# A minibinder on the helices and strands of SsgA

The binder covered two neighbouring surfaces of SsgA, a sporulation and cell division protein from Actinomycetes. One was a leucine-rich helical face near the C-terminus, and the other an exposed strand edge flanked by acidic loops. All structures and shifts in binding described here were computed, and none was checked by experiment.

Target sequence: MPAALEQATQAHLIVSAHRSALLSVKLRYHPEDPLAVRMVFPAEYAVDGTDPVPAAPAAEGLPSPQAPPEVEWVFARELLAAGLDLPSGVGDVHIRPAPGQHTMVELRAPEGIALLRFDSGDLRRFLRHSYSAVPEGEEFHHLDPDRALAELLG

Starting binder: ELSIFTLILVLYYEFKKQGLSNEEIAKKIYEEYKEKFSEFGMKELKYDKETNKFLILGSGKYSYPSQDFDVSKYNFQ

A model of the two together, with the target as the first chain:
């Protein structure tokens, strides 16, 4: 029953106090990997009708020459959930509520800092679906210790 | 592919059953599995006594930014 969840959403990358750029963001949750949520960004994004060609070879395992390269960030589900209500995160990821039912996600990378604004309702809906699939406190029941140990040893 | 969080939690339970403290567990996970975890971009795993959480330090790769993680929150069946 617990199928993988994917939710397409949008975030505004804050460029200045009065400007933002719209990004397509995918949110992913895998019940067999119950502690993590994943935010997936295009490796480069286009704001117009021009489709960029990937600068590096595509990392996908399937023969899909039109699939754009993706950049995936992995967070603890608990961090995203906490950040919707209270400024949270002490490392490279900081998540906090913002006015107008928005949530800010700050990502620190070697190239710089990205500040992203999400609709809080979109993030709450995604988390609600993830907690319906794997309730809080039941995460251990959804992982396979033998699979995890095999990955560690391989 | 399982996330670093799931792998750490499984190792936490294995070492906890052996009677290791959280600080000992963080050291043991890092020392024994650092090459495997470096494939995910993890540079270091530390235990913070004041918060009772693990701190995962990233190597600068986008996949796993540095963040804290409360392994004790997930120790129920």
């Amino acid at each position: 029953m617990p199928a993988a969840l994917e939710q397409a959403t949008q975030a505004h990358l804050i460029v200045s106090a009065h400007r933002s750029a719209l990004l397509s963001v995918k949110l992913r949750y895998h019940p067999e990997d119950p502690l993590a949520v994943r935010m997936v960004f295009p490796a480069e994004y286009a704001v117009d009708g021009t489709d960029p060609v990937p600068a590096a070879p595509a990392a996908e395992g399937l023969p899909s020459p039109q699939a754009p390269p993706e950049v995936e960030w992995v967070f603890a589900r608990e961090l995203l959930a906490a950040g919707l209500d209270l400024p949270s995160g002490v490392g490279d990821v900081h998540i906090r509520p913002a006015p107008g039912q928005h949530t800010m996600v700050e990502l620190r990378a070697p190239e710089g800092i990205a500040l992203l604004r999400f609709d809080s309702g979109d993030l709450r809906r995604f988390l609600r679906h993830s907690y319906s699939a794997v309730p809080e406190g039941e995460e251990f029941h959804h992982l396979d210790p033998d699979r995890a140990l095999a990955e560690l040893l391989g | 592919e399982l996330s670093i969080f799931t792998l750490i939690l499984v190792l936490y339970y294995e070492f906890k059953k052996q009677g290791l403290s959280n600080e000992e567990i963080a050291k043991k996970i890092y020392e024994e599995y650092k090459e495997k975890f470096s494939e995910f971009g993890m540079k270091e795993l530390k235990y913070d006594k004041e918060t009772n959480k693990f701190l995962i330090l990233g190597s600068g790769k986008y996949s796993y930014p540095s963040q804290d993680f409360d392994v004790s929150k997930y120790n129920f069946q």

Each mutant was made from, and compared with, the best design so far, called the reference. Swapped residues always belong to the binder, and the partners they touched belong to the target.

## The strand edge and the binder's tail

The first mutant had leucine in place of Tyr62, a loop residue resting against target Val71 and Trp73. Predicted binding was about the same, and the starting design remained the reference. Leucine found no lasting partner, suggesting that the ring's contacts were dispensable.

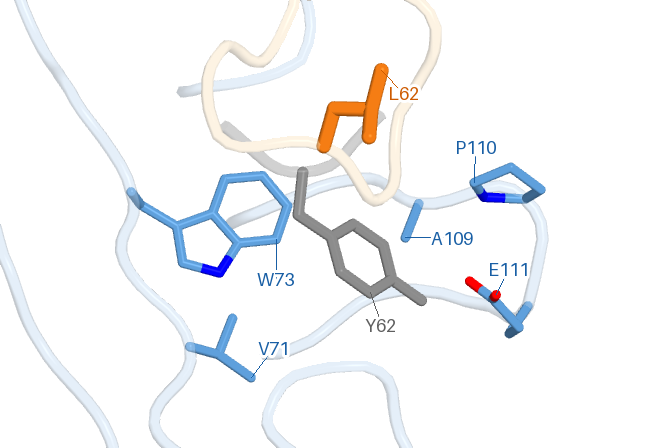
Leucine (orange) in place of Tyr62 (gray), with target residues in blue, including Val71 and Trp73. Each close-up shows one of several predicted models, with close polar atoms joined by dashes; the text counts only contacts that most of the models share.

Asparagine in place of Gln77 shortened the terminal residue, which lay against target His141. The swap was expected to enhance affinity and entered the reference. Residue 77 now hydrogen-bonded through its backbone to His141, as did binder Gly60 to target Asp92. The shorter amide may have seated the tail better.

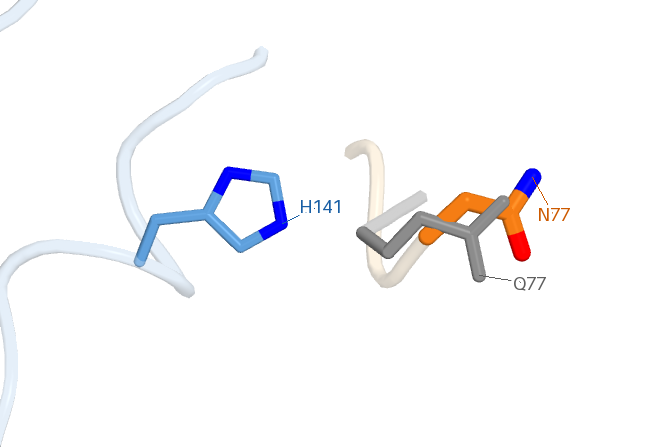
Asparagine in place of Gln77, beside target His141.

## The acidic loops and their neighbours

Serine went in place of Thr6, a first-helix residue that hydrogen-bonded to target Asp33 and touched Leu143. Modelled affinity held level, so the reference stood. Serine kept both contacts, implying that threonine's methyl group added little.

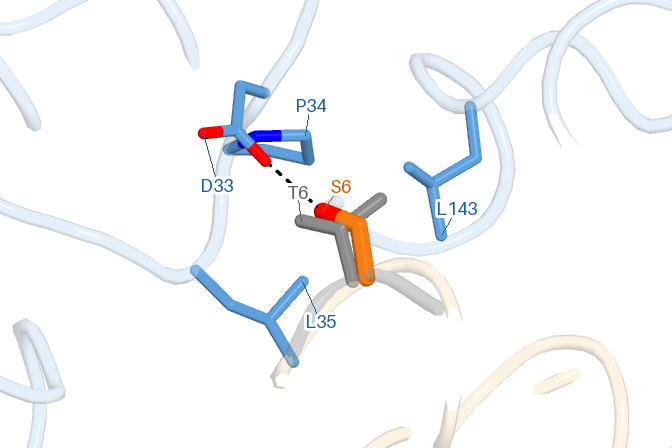
Serine in place of Thr6, with target Asp33 and Leu143.

The same swap was then paired with serine in place of Glu1, whose backbone bonded to target Arg38 while its charge lay near Glu151. Binding was predicted to be similar, and neither swap was kept. Ser1 shed both the bond and the like-charge pairing, effects that perhaps cancelled.

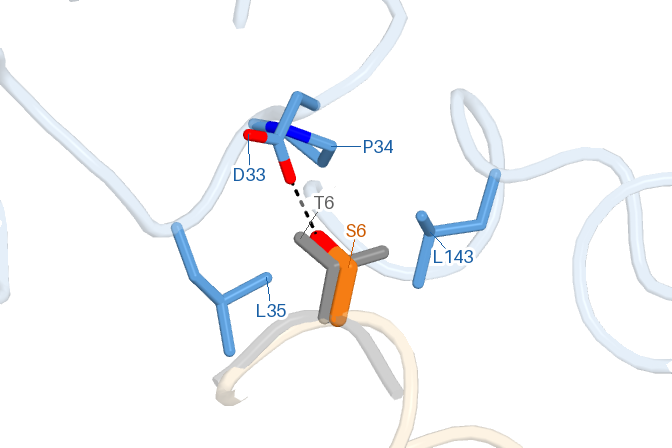
Serine in place of Thr6 in the double mutant, near target Asp33, Leu35 and Leu143.

Next came phenylalanine in place of Leu9, threonine in place of Tyr62 and arginine in place of Pro65. Leu9 had touched target Leu35 and Phe140, Tyr62 by now only grazed the strand, and Pro65 met Trp73, Asp92 and Val93. Expected affinity hardly moved, leaving the reference unchanged. Phe9 additionally reached Glu139 and Leu143, possibly offsetting Arg65, which retained only Asp92.

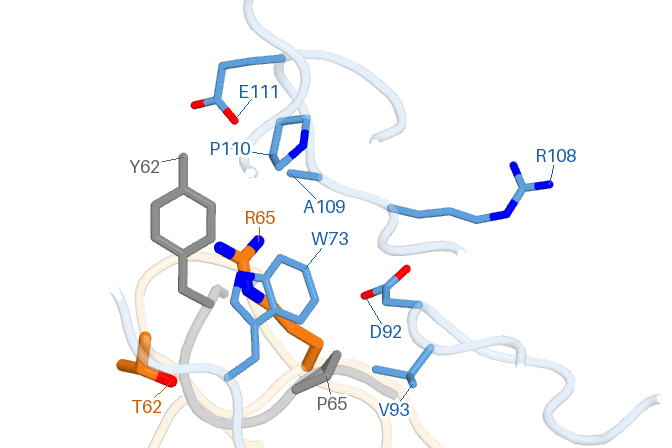
Arginine in place of Pro65 and threonine in place of Tyr62, with target Trp73, Asp92 and Val93.

Another mutant carried lysine in place of Ser3, valine in place of Phe37 and arginine in place of Ser63. The serines had hydrogen-bonded to target Asp33 and Val74 respectively, and Phe37 had leaned on Leu152. By the model, it was far less likely to bind and was dropped. Lys3 bonded to the Glu32 backbone instead, Val37 fell short of the target, and Arg63 lost the backbone pairing. Any of these could have contributed.

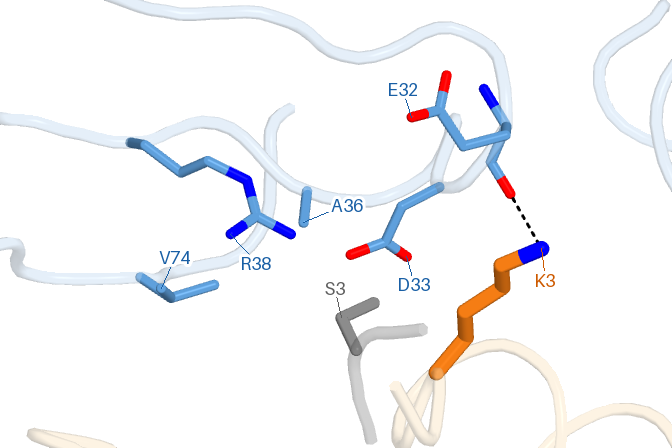
Lysine in place of Ser3, near target Glu32 and Asp33.

## The helical face and its rim

Glutamine in place of Glu1 accompanied phenylalanine in place of both Tyr33 and Tyr74. Glu1 had bonded to target Arg38, Tyr33 touched Leu152, and Tyr74 touched Leu35 and Glu139. Predicted binding was essentially unaltered, and the reference stayed. Gln1 and Phe33 preserved their contacts while Phe74 loosened, so neither hydroxyl appeared essential.

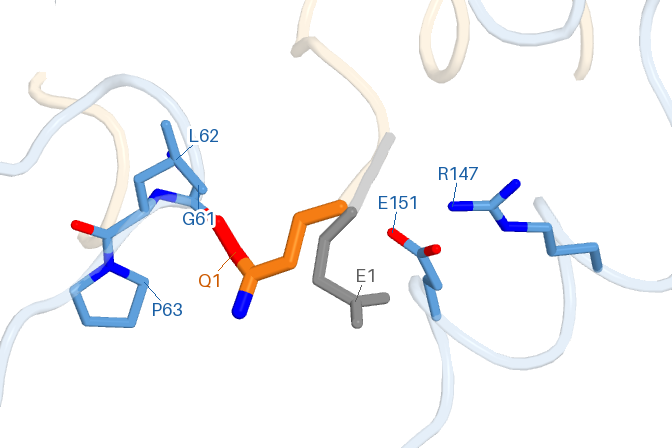
Glutamine in place of Glu1, with target Arg147 and Glu151.

Isoleucine in place of Lys36, which had touched target Leu152 and bonded to the Glu151 backbone, came with lysine in place of Tyr74, the neighbour of Leu35 and Glu139. The mutant was about as likely to bind, by the model, and was not adopted. Ile36 kept only the Leu152 contact. Lys74 formed a salt bridge with Glu139, perhaps compensating for one lost between binder Lys73 and target Glu78.

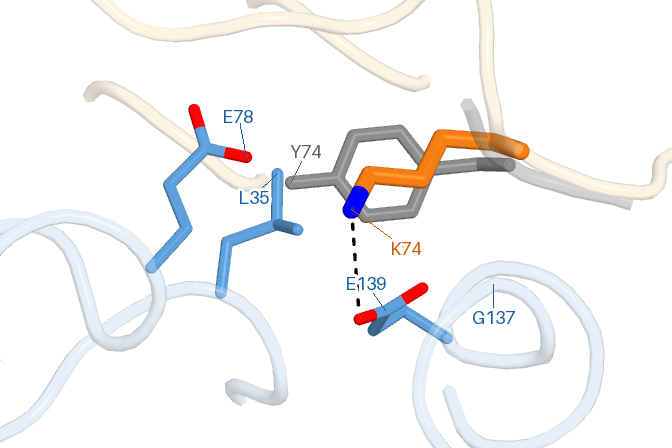
Lysine in place of Tyr74, among target Leu35, Glu78 and Glu139.

The first helix then received phenylalanine in place of Leu9, alanine in place of Val10 and tyrosine in place of Leu11. Val10 had nestled among target Leu143, Pro145, Ala148 and Leu149, with Leu9 on Leu35 and Phe140 and Leu11 on Leu152. The set was predicted to weaken binding greatly and was discarded. Both rings found extra partners, but Ala10 reached only Pro145. Since Phe9 had been tolerated in another combination, a hollow at position 10 or crowding at 11 seemed the likelier cause.

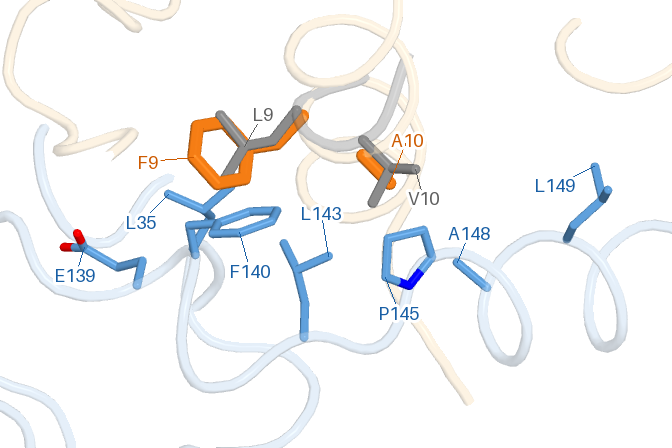
Alanine in place of Val10 and phenylalanine in place of Leu9, with target Phe140, Leu143 and Pro145.

Serine in place of Glu1 returned with methionine in place of Phe40 and lysine in place of Gly60. The backbones of Glu1 and Gly60 had bonded to target Arg38 and Asp92 respectively, while Phe40 had no stable partner. This mutant was predicted to strengthen binding and became the reference. None of the new residues held the target firmly, so their contacts did not explain the gain. Less repulsion from Glu151 was possible, although removing the same charge had not helped in earlier mutants.

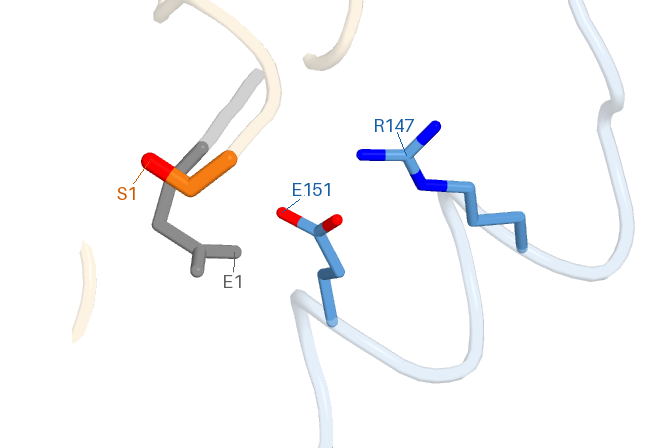
Serine in place of Glu1, near target Arg147 and Glu151.

Isoleucine in place of Leu2, leucine in place of Thr6 and lysine in place of Tyr33 followed. Leu2 had sat among target Asp33, Arg147, Ala148 and Glu151, Thr6 had bonded to Asp33, and Tyr33 had covered Leu152. The swaps were expected to reduce affinity sharply and were rejected. Ile2 touched only Glu151, Leu6 met Phe140 and Leu143 but lacked a hydroxyl for Asp33, and Lys33 merely brushed Leu152. Polar and hydrophobic losses probably added up.

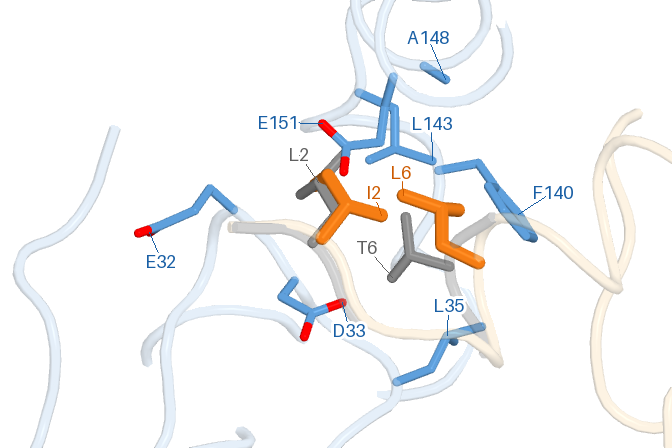
Isoleucine in place of Leu2 and leucine in place of Thr6, with target Asp33, Leu143 and Glu151.

## Across the loops, helices and strand

Phenylalanine in place of Leu2, in that same niche, was combined with aspartate in place of Ser66, which had hydrogen-bonded to target Asp92 through backbone and side chain. Predicted affinity fell, and the reference held. Phe2 reproduced leucine's contacts, whereas Asp66 let go of Asp92, plausibly because the carboxylates repelled each other.

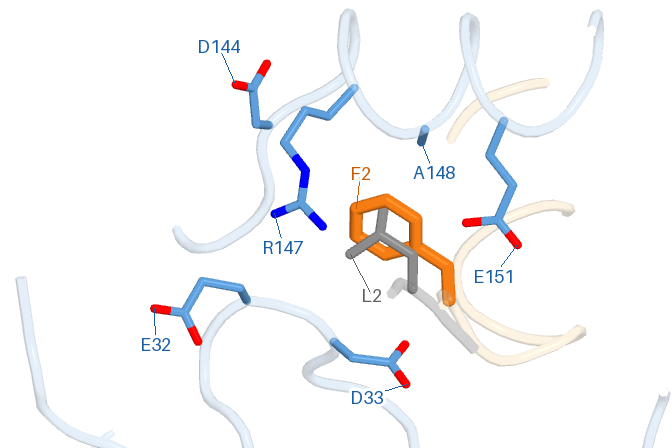
Phenylalanine in place of Leu2, among target Asp33, Arg147, Ala148 and Glu151.

Serine in place of Asn75 altered a tail residue that skimmed target Gly137 and Phe140. The swap was predicted to weaken binding and was not retained. Serine still skimmed Phe140, and such faint contacts offered no clear explanation.

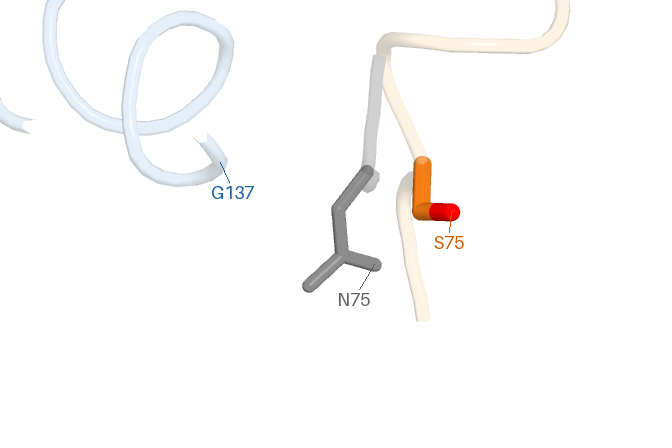
Serine in place of Asn75, beside target Gly137.

One mutant combined valine in place of Leu7, phenylalanine in place of Val10 and tyrosine in place of Phe76. Leu7 had touched target Ala148 and Leu152, Val10 the patch around Pro145, and Phe76 the ring of Phe140. It was less likely to bind, by the model, and was set aside. Tyr76 kept its partner, Val7 traded Ala148 for Glu151, and Phe10 reached Leu152 as binder Phe37 lost it. The altered side-chain sizes may have disturbed a close fit.

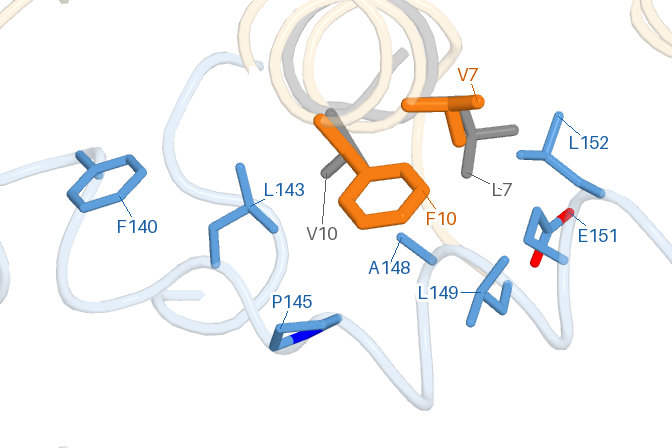
Phenylalanine in place of Val10 and valine in place of Leu7, with target Leu143, Ala148 and Leu152.

Serine in place of Thr6, the partner of target Asp33 and Leu143, was tried with proline in place of Ser63, whose backbone now paired with Glu72 and Val74. The pair was expected to enhance affinity and was carried forward. Ser6 kept its contacts, Pro63 kept the Val74 bond, and binder Lys61 gained contact with target Val47 and a salt bridge to Glu111. As Ser6 alone had been neutral in an earlier reference, stiffening of the loop by proline was a reasonable inference.

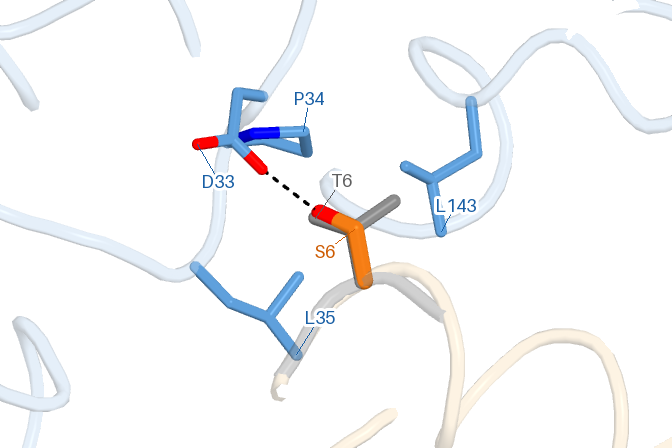
Serine in place of Thr6, alongside target Asp33, Pro34, Leu35 and Leu143.

Methionine in place of Leu2, between target Asp33 and the C-terminal helix, came with arginine in place of Gln67, a strand residue bonded to the Val74 and Ala76 backbones. Modelled binding weakened greatly, so neither was kept. The binder shifted, Met2 left Asp33, and Arg67 exchanged the Ala76 bond for a salt bridge with Asp92. The longer side chains may have pushed the interface out of register.

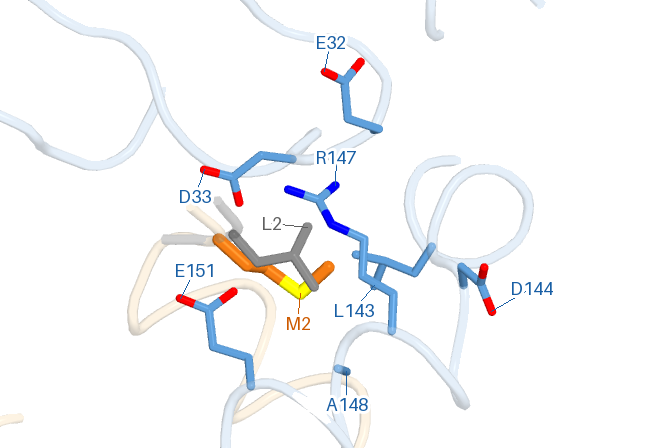
Methionine in place of Leu2, with target Asp33, Leu143, Arg147 and Ala148.

Serine in place of Leu2, in the same niche, was joined by leucine in place of Phe5, which had spanned target Leu35, Ala36 and Val74 through Ala76. A large loss of affinity was predicted, and the reference stood. Ser2 hydrogen-bonded to Glu151 but gave up leucine's packing, and Leu5 missed Val74. Less buried hydrophobic surface was the likely cost.

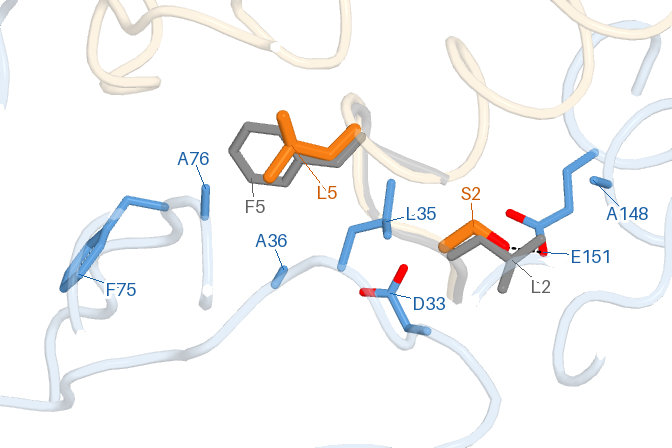
Leucine in place of Phe5 and serine in place of Leu2, with target Leu35, Phe75 and Glu151.

Tyrosine in place of Phe69, which had rested on target Leu35, was paired with valine in place of Asn77, now only loosely near His141. This mutant was far less likely to bind, by the model, and was dropped. Val77 stayed peripheral, while Tyr69 largely withdrew from Leu35, perhaps because its hydroxyl fitted poorly there.

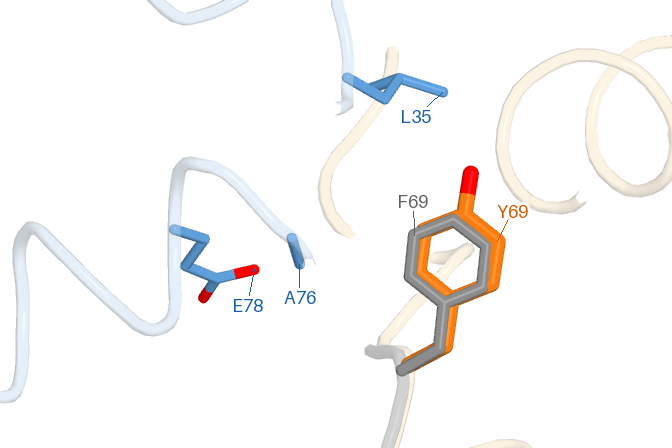
Tyrosine in place of Phe69, near target Leu35, Ala76 and Glu78.

## The whole interface

The best design carried Ser1, Ser6, Met40, Lys60, Pro63 and Asn77, and was predicted to bind far better than the starting binder.

Final sequence: SLSIFSLILVLYYEFKKQGLSNEEIAKKIYEEYKEKFSEMGMKELKYDKETNKFLILGSKKYPYPSQDFDVSKYNFN

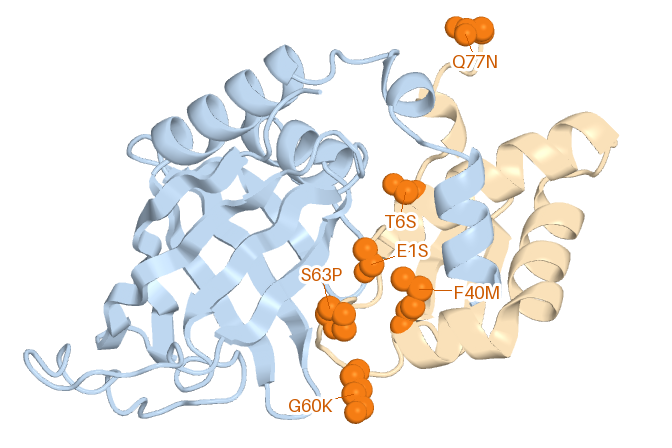
The final complex, with the target pale blue, the binder pale orange and side chains that differ from the start as orange spheres.

On the helical face, the predictions favored closely fitted hydrophobic binder residues: Leu2, Leu7 and Val10 around target Ala148, and Leu11 with aromatic rings at 33 and 37 over target Leu152. Binder Phe5 and Phe69 covered target Leu35. Beside target Asp33 and Asp92, the model preferred small hydroxyl side chains at binder positions 3, 6 and 66. Along the strand edge it favored binder Pro63 and Gln67, which bonded to the target backbone, and in the tail, asparagine at 75 and 77.

The predictions argued against an acid facing target Asp92, long basic side chains at binder positions 3, 33, 63 or 67, resizing Val10, and trimming the hydrophobic anchors. Most of these cautions came from combined swaps, so they remained tentative for any single position.